The starting design is an 88-residue minibinder that lays one helix and four strands against a mostly helical surface of its target, an HD domain-containing protein from an unclassified Bradyrhizobium.

Target sequence: MLTVVDADFLVKQYLGDTPRANHSRFVAHIMRELAPTFSASADLWEVVGLCHDLDYFHTSNNWSQHGLVTVSWLGDNIPVEAQHAIAAHDHRTGVQADTALADVLKTADAVAVIDERLGRAAILDADRTDSYAALRRQLG

Starting design: GLTEEDLKELMYALQSFAEKYGSATLRLHLNKKKFTITLTLTDKNGNTTTFTVTGPTDADAFDFDDDDFDDDDDELNVTMTEKPNRKV

Computed backbone of the complex, before any changes:
Amino acid sequence: MLTVVDADFLVKQYLGDTPRANHSRFVAHIMRELAPTFSASADLWEVVGLCHDLDYFHTSNNWSQHGLVTVSWLGDNIPVEAQHAIAAHDHRTGVQADTALADVLKTADAVAVIDERLGRAAILDADRTDSYAALRRQLG
Amino acid sequence: GLTEEDLKELMYALQSFAEKYGSATLRLHLNKKKFTITLTLTDKNGNTTTFTVTGPTDADAFDFDDDDFDDDDDELNVTMTEKPNRKV
Repeated sequence: MLTVVDADFLVKQYLGDTPRANHSRFVAHIMRELAPTFSASADLWEVVGLCHDLDYFHTSNNWSQHGLVTVSWLGDNIPVEAQHAIAAHDHRTGVQADTALADVLKTADAVAVIDERLGRAAILDADRTDSYAALRRQLG
Repeated sequence: GLTEEDLKELMYALQSFAEKYGSATLRLHLNKKKFTITLTLTDKNGNTTTFTVTGPTDADAFDFDDDDFDDDDDELNVTMTEKPNRKV
């Protein structure tokens, strides 16, 4: 089974020093922090966060396979529950999230995206204004 | 910037989680200087975990003025809960 150290090495290997690698580490941090609430392995949940986007650049021309290619690369090196969560995390695969791990991964991924677009990175005023207005329309 | 698809994925994740496991609350607090996301997840036993991310909403962090914080902050709260089942 992959360790956190193994997963971090894979992030470096497949995602390099790109914003996608930073995204994966942030998702992994959220997953690790939430795991105790679900009586789950913090190490396993961190591994899932680190690995969920390994195939990002390979699937850029075929998003319906995003997550599925990662699962094919990792195989039995991650438990079936982790395989399911990674396969389900992008709705375009058609795999339905049906476990806590999968639901939490999708939530952590979405939170990380919001932070990336509205938070710590440099923000263009137009992007910030458009994103905030879109969020209010969706919620109101 | 943040797309409609990004927002839909968040809404689906929160709704799906709440329907299966308990409740999920996202609090989004914005003002001219900062952005805060607070995610509170509550399981069926009432155990909660809160995760908070804060960052500036403008690109310039070098020249904050304390007078720019006021009480008119925008706050958006989204709570998704498992519905009570009083007939079953």

The binder's helix runs past target Asp103, Ala110 and Arg117, while its strands reach from target Phe26 and Phe38 across to Tyr132 and Leu139. All structures and outcomes here come from computer predictions of the interface, not from measurements. Each step alters the template, meaning the best design so far.

What does A13H do in the binder's helix, where alanine rests against target Lys106 and Thr107?

Result: The design is predicted to bind more weakly, and the substitution is dropped. No reliable pose emerges, so the cause is uncertain; histidine may be hard to accommodate in this particular template.

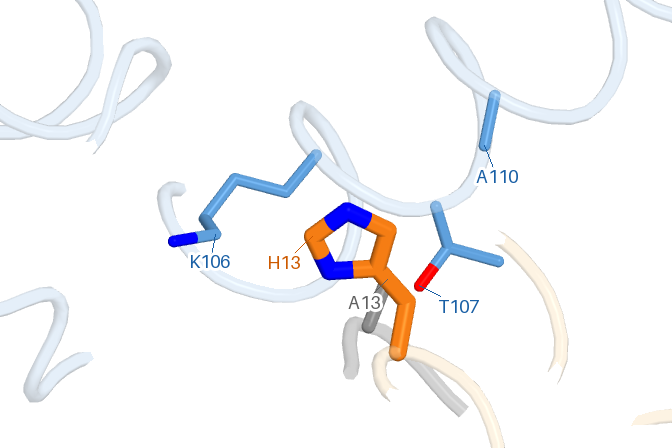
A13H is shown with the old side chain in gray, the new one in orange, and target Lys106, Thr107 and Ala110 in blue. The close-ups each come from a single predicted structure, whose polar contacts are dashed; some don't hold up in repeat predictions, and the text doesn't count them.

How does L41Y fare on the second strand, where leucine contacts target Leu34 and Phe38?

Result: The substitution is computed to be unfavorable, so leucine stays. The binder cannot be placed with confidence, perhaps because the larger, more polar tyrosine fits this hydrophobic patch poorly.

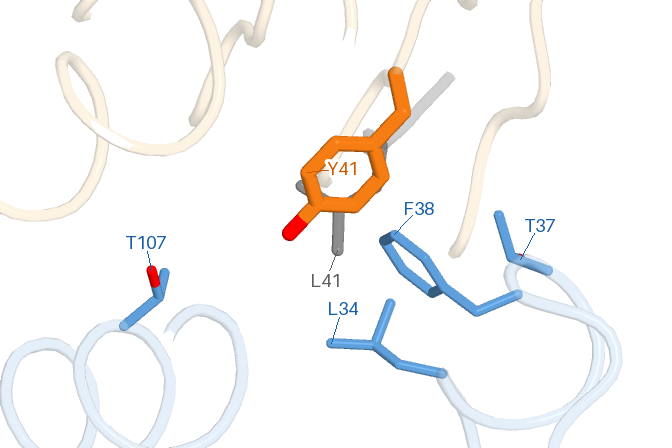
L41Y appears with target Leu34, Thr37, Phe38 and Thr107.

On the fourth strand, binder Leu76 lies against target Tyr132, Leu135 and Arg136. What follows from L76M?

Result: Predicted binding is about the same, and the template stands. Methionine meets the same residues, suggesting that either hydrophobic side chain serves.

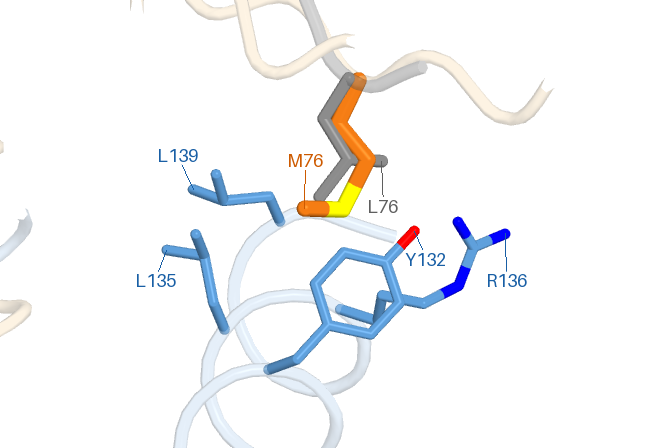
L76M is drawn beside target Tyr132, Leu135, Arg136 and Leu139.

Binder Val53, on the third strand, touches target Phe26 and Asp115. What is the effect of V53H?

Result: The modelled interface improves, and V53H enters the template. Histidine keeps the Phe26 contact and hydrogen-bonds to Asp115. A polar ring probably suits a site bordered by both an aromatic group and a carboxylate.

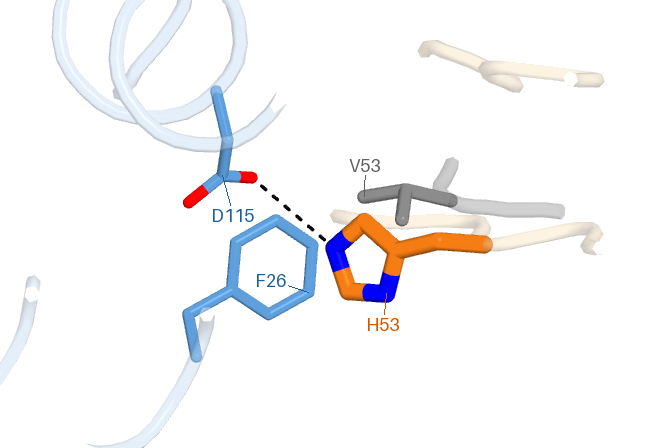
V53H is shown with target Phe26 and Asp115.

What happens with T57I, at a loop threonine that only grazes target Leu118 and Gly119?

Result: The substitution is computed to be neutral and is not kept. Isoleucine just brushes Leu118, probably too lightly to matter.

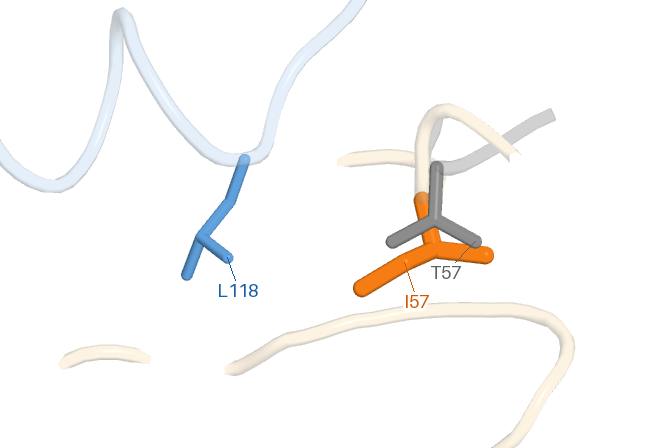
T57I appears near target Leu118, with the old binder overlaid on the new pose.

How does F35Y+T57L compare? Binder Phe35, on the second strand, sits against target Asp115 and Leu118, while Thr57 skims target Leu118 and Gly119.

Result: This design is predicted to bind more tightly and becomes the template. Tyr35 retains the ring's contacts, reaches target Gly119 and hydrogen-bonds to Asp115, while Leu57 remains marginal. The added hydroxyl is a plausible cause, although this step does not separate the two substitutions.

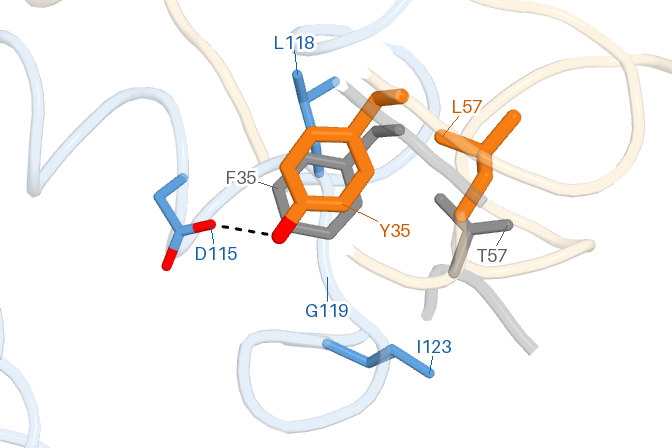
F35Y+T57L is drawn with target Asp115, Leu118, Gly119 and Ile123.

What does Y35D do, replacing the tyrosine that bonds to target Asp115 and contacts Leu118 and Gly119?

Result: The modelled interface deteriorates sharply, so tyrosine stays. The ring's contacts vanish, the pose moves, and binder His53 also loses its bond to Asp115. Repulsion between the neighboring aspartates likely compounds the lost packing.

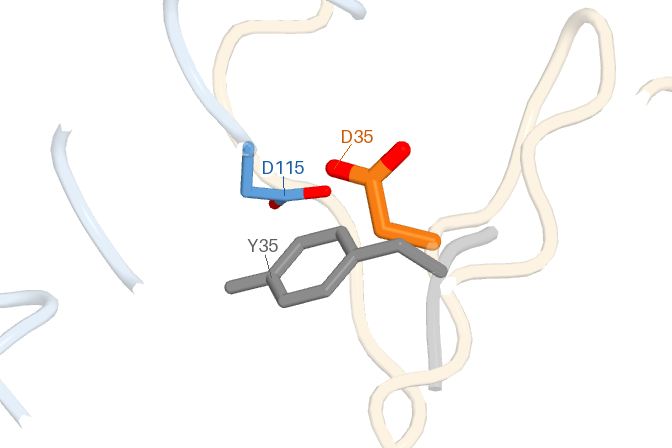
Y35D appears beside target Asp115, with the old binder overlaid on the new pose.

Binder Asp60 sits in a loop without lasting target contact. How does D60V fare?

Result: Predicted binding hardly changes, and the template is retained. Valine likewise finds no steady partner, which probably explains the indifference.

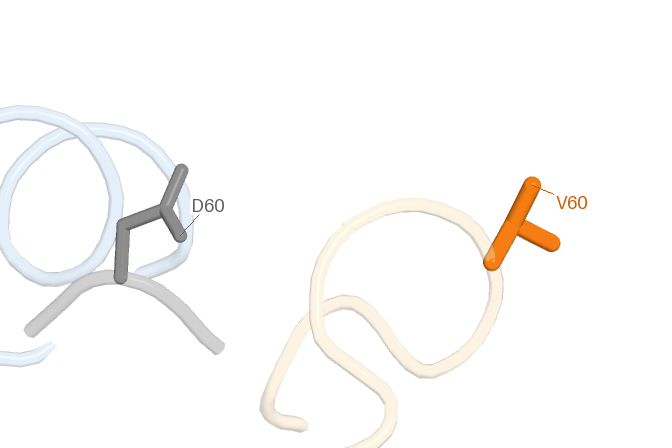
D60V is shown with the old binder overlaid on the new pose and no target residue close enough to draw.

What comes of L10F+M11L in the helix, where Leu10 contacts target Ala110 and Ile114, and Met11 brushes target Gln138?

Result: The pair is computed to be unfavorable and is discarded. Both new residues keep the old partners, but the binder shifts. The bulkier phenylalanine may force that movement, though neither substitution is tested alone.

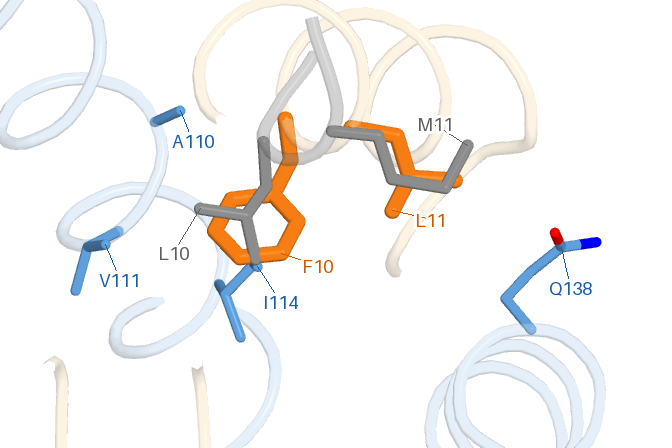
L10F+M11L is drawn with target Ala110, Val111, Ile114 and Gln138.

Binder Asp43, on the second strand, has no consistent target contact. What does D43S do?

Result: Tighter binding is predicted, and D43S joins the template. Serine settles against target Phe38. Binder Leu10, Phe17 and Leu41 gain contacts, although binder Tyr21 loses its hydrogen bonds to the target backbone. A small, uncharged residue is probably easier to seat beside an aromatic ring than a carboxylate is.

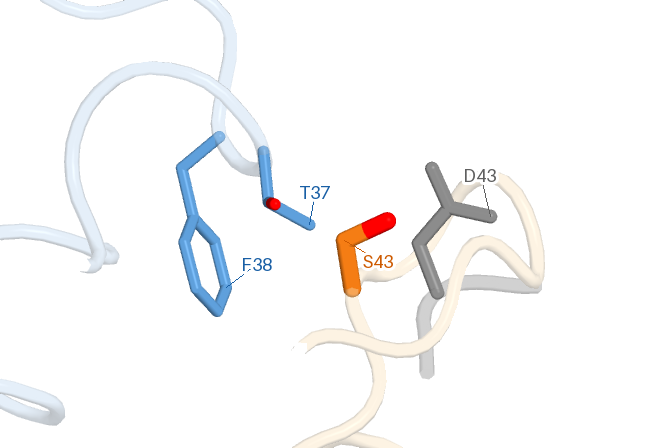
D43S appears with target Thr37 and Phe38.

What is the effect of A13H+Y21H+T49S+D58E? Binder Ala13 now only skims target Lys106, Thr107 and Ala110. Binder Tyr21 contacts target Phe38 and bonds to Asp103, binder Thr49 contacts target Leu34 and bonds to Thr37, and binder Asp58 grazes target Arg120.

Result: The combination is computed to be favorable, and all four are carried forward. In a shifted pose, His13 rests on target Lys106 and Thr107, and His21 keeps tyrosine's partners while adding target Ala100. Ser49 and binder Ser43 gain hydrogen bonds to the backbone of target Thr37, while Glu58 stays peripheral. No single substitution can be credited, but since A13H alone is unfavorable in the starting design, its effect may depend on its surroundings.

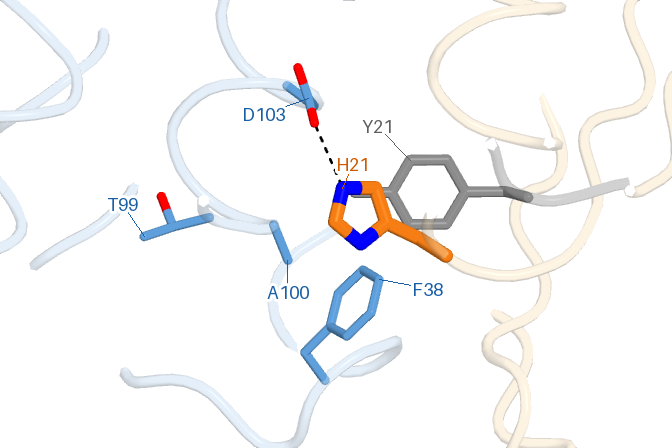
Y21H is shown with target Phe38, Thr99, Ala100 and Asp103.

How does I37V+S49T+F51E+D74S fare across the strands? Binder Ile37 touches target Asp115, and binder Ser49 meets target Leu34 and Thr37. Binder Phe51 lies among target Phe26, His29, Ile30, Glu33 and Leu34, while binder Asp74 contacts target Tyr132 and forms a salt bridge with Arg136.

Result: The design is predicted to bind far more weakly and is set aside. With no dependable pose, the blame cannot be assigned. One suspect is F51E, which would put a negative charge in a largely hydrophobic patch beside target Glu33.

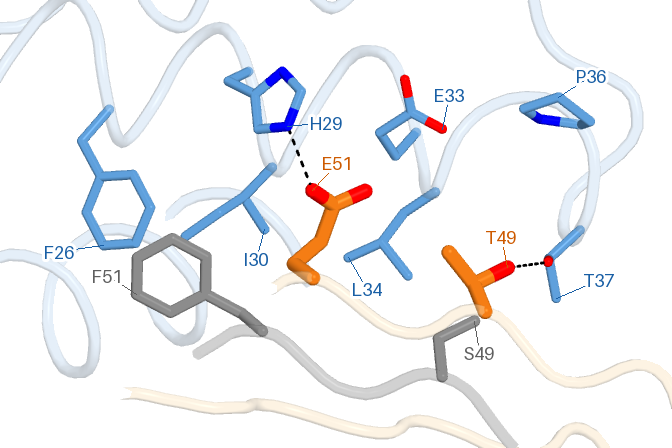
F51E and S49T are drawn with target residues including Phe26, Ile30, Glu33, Leu34 and Thr37.

What follows from T48S, at a third-strand threonine that lightly touches target Thr37?

Result: The modelled interface is essentially unchanged, and threonine stays. Serine makes the same glancing contact, so the missing methyl group seems unimportant.

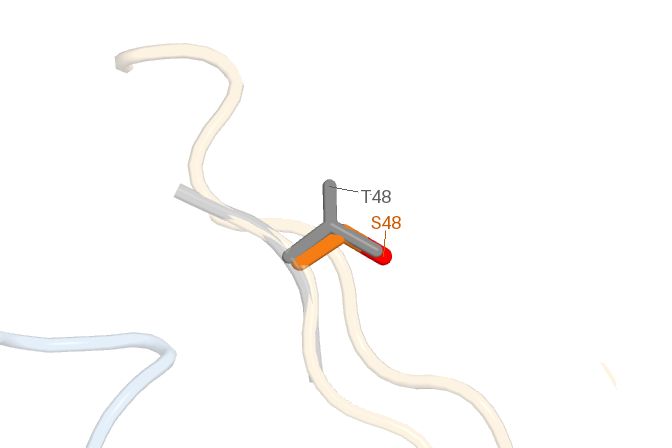
T48S is shown with no target residue near enough to draw.

What does L2I+E4M+D6R+L10R do? Binder Leu2 contacts target Ile114, Arg117 and Leu118, and binder Glu4 meets target Gln138. Binder Asp6 forms a salt bridge with target Arg117, and binder Leu10 covers target Ala110, Val111 and Ile114.

Result: The modelled interface deteriorates, leaving the template as it is. The binder moves, Ile2 only brushes target Leu118, and Met4 and Arg6 have no steady partners. Arg10 lies on target Val113 and Ile114, near the positive Arg117. Lost packing, the broken salt bridge and charge repulsion may all contribute.

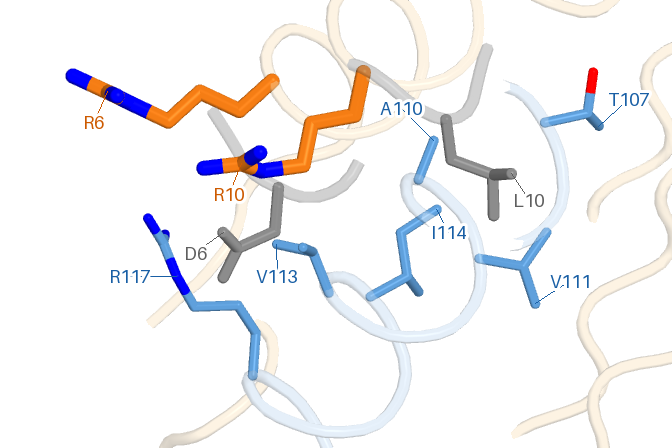
L10R and D6R appear with target residues including Ala110, Val113, Ile114 and Arg117.

How does K33D compare, at a loop lysine with no stable target contact?

Result: The charge reversal is computed to make little difference and is not adopted. Aspartate also makes no lasting contact, so this position seems to lie outside the interface.

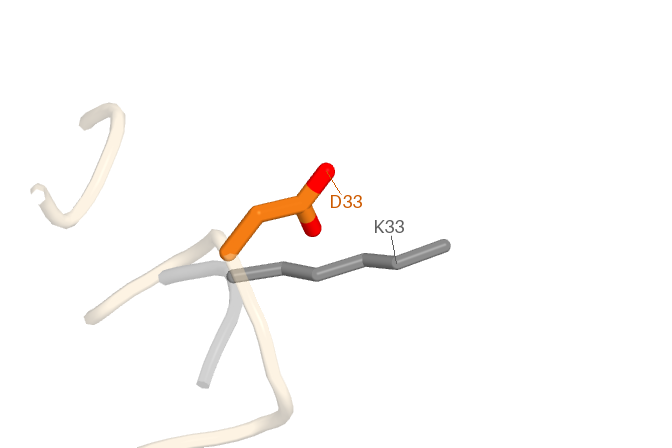
K33D is shown with the old binder overlaid on the new pose and no target residue within drawing range.

Binder Leu26, on the first strand, has no regular target partner. What happens with L26F?

Result: Predicted binding stays about level, and leucine remains. Phenylalanine reaches target Val111, and binder Leu39 meets target Leu34; the contacts do not explain why no benefit follows.

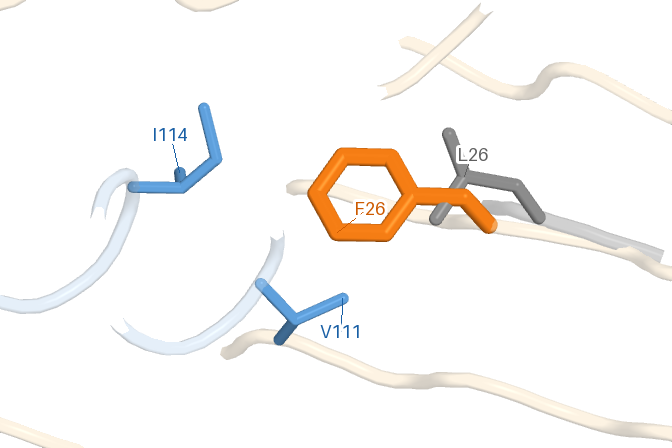
L26F is drawn beside target Val111 and Ile114.

The best design overall carries A13H+Y21H+F35Y+D43S+T49S+V53H+T57L+D58E. It is predicted to bind far more tightly than the starting design, with a confidently modelled interface.

Final design: GLTEEDLKELMYHLQSFAEKHGSATLRLHLNKKKYTITLTLTSKNGNTSTFTHTGPLEADAFDFDDDDFDDDDDELNVTMTEKPNRKV

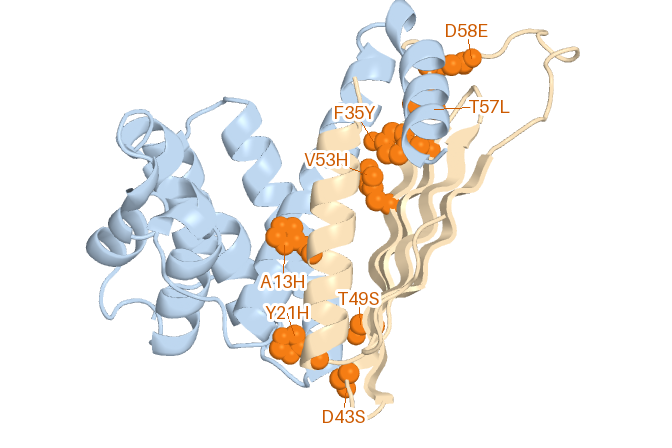
The final complex shows the target in pale blue and the binder in pale orange, with side chains that differ from the start as orange spheres.

Against this target, the predictions favor hydrophobic packing combined with well-placed hydrogen bonds. Polar rings at binder positions 35 and 53 bond to target Asp115 while covering Leu118 and Phe26. Small hydroxyl side chains at binder 43 and 49 suit target Thr37 and its neighbors, and histidines at binder 13 and 21 are supported only as part of a combination. The best model also keeps binder Leu2 and Leu10 on target Ile114, binder Leu41 and Phe51 on target Leu34, and a hydrophobic residue at binder 76. Binder Asp6 and Asp74 pair with target Arg117 and Arg136, and binder Lys20 with target Asp103.

The predictions disfavor an acid at binder 35 and tyrosine at 41. Combined substitutions also caution, less directly, against glutamate at 51, phenylalanine at 10, and arginines near target Arg117. The changes tried at peripheral binder positions 33, 48 and 60 offer no computed gain.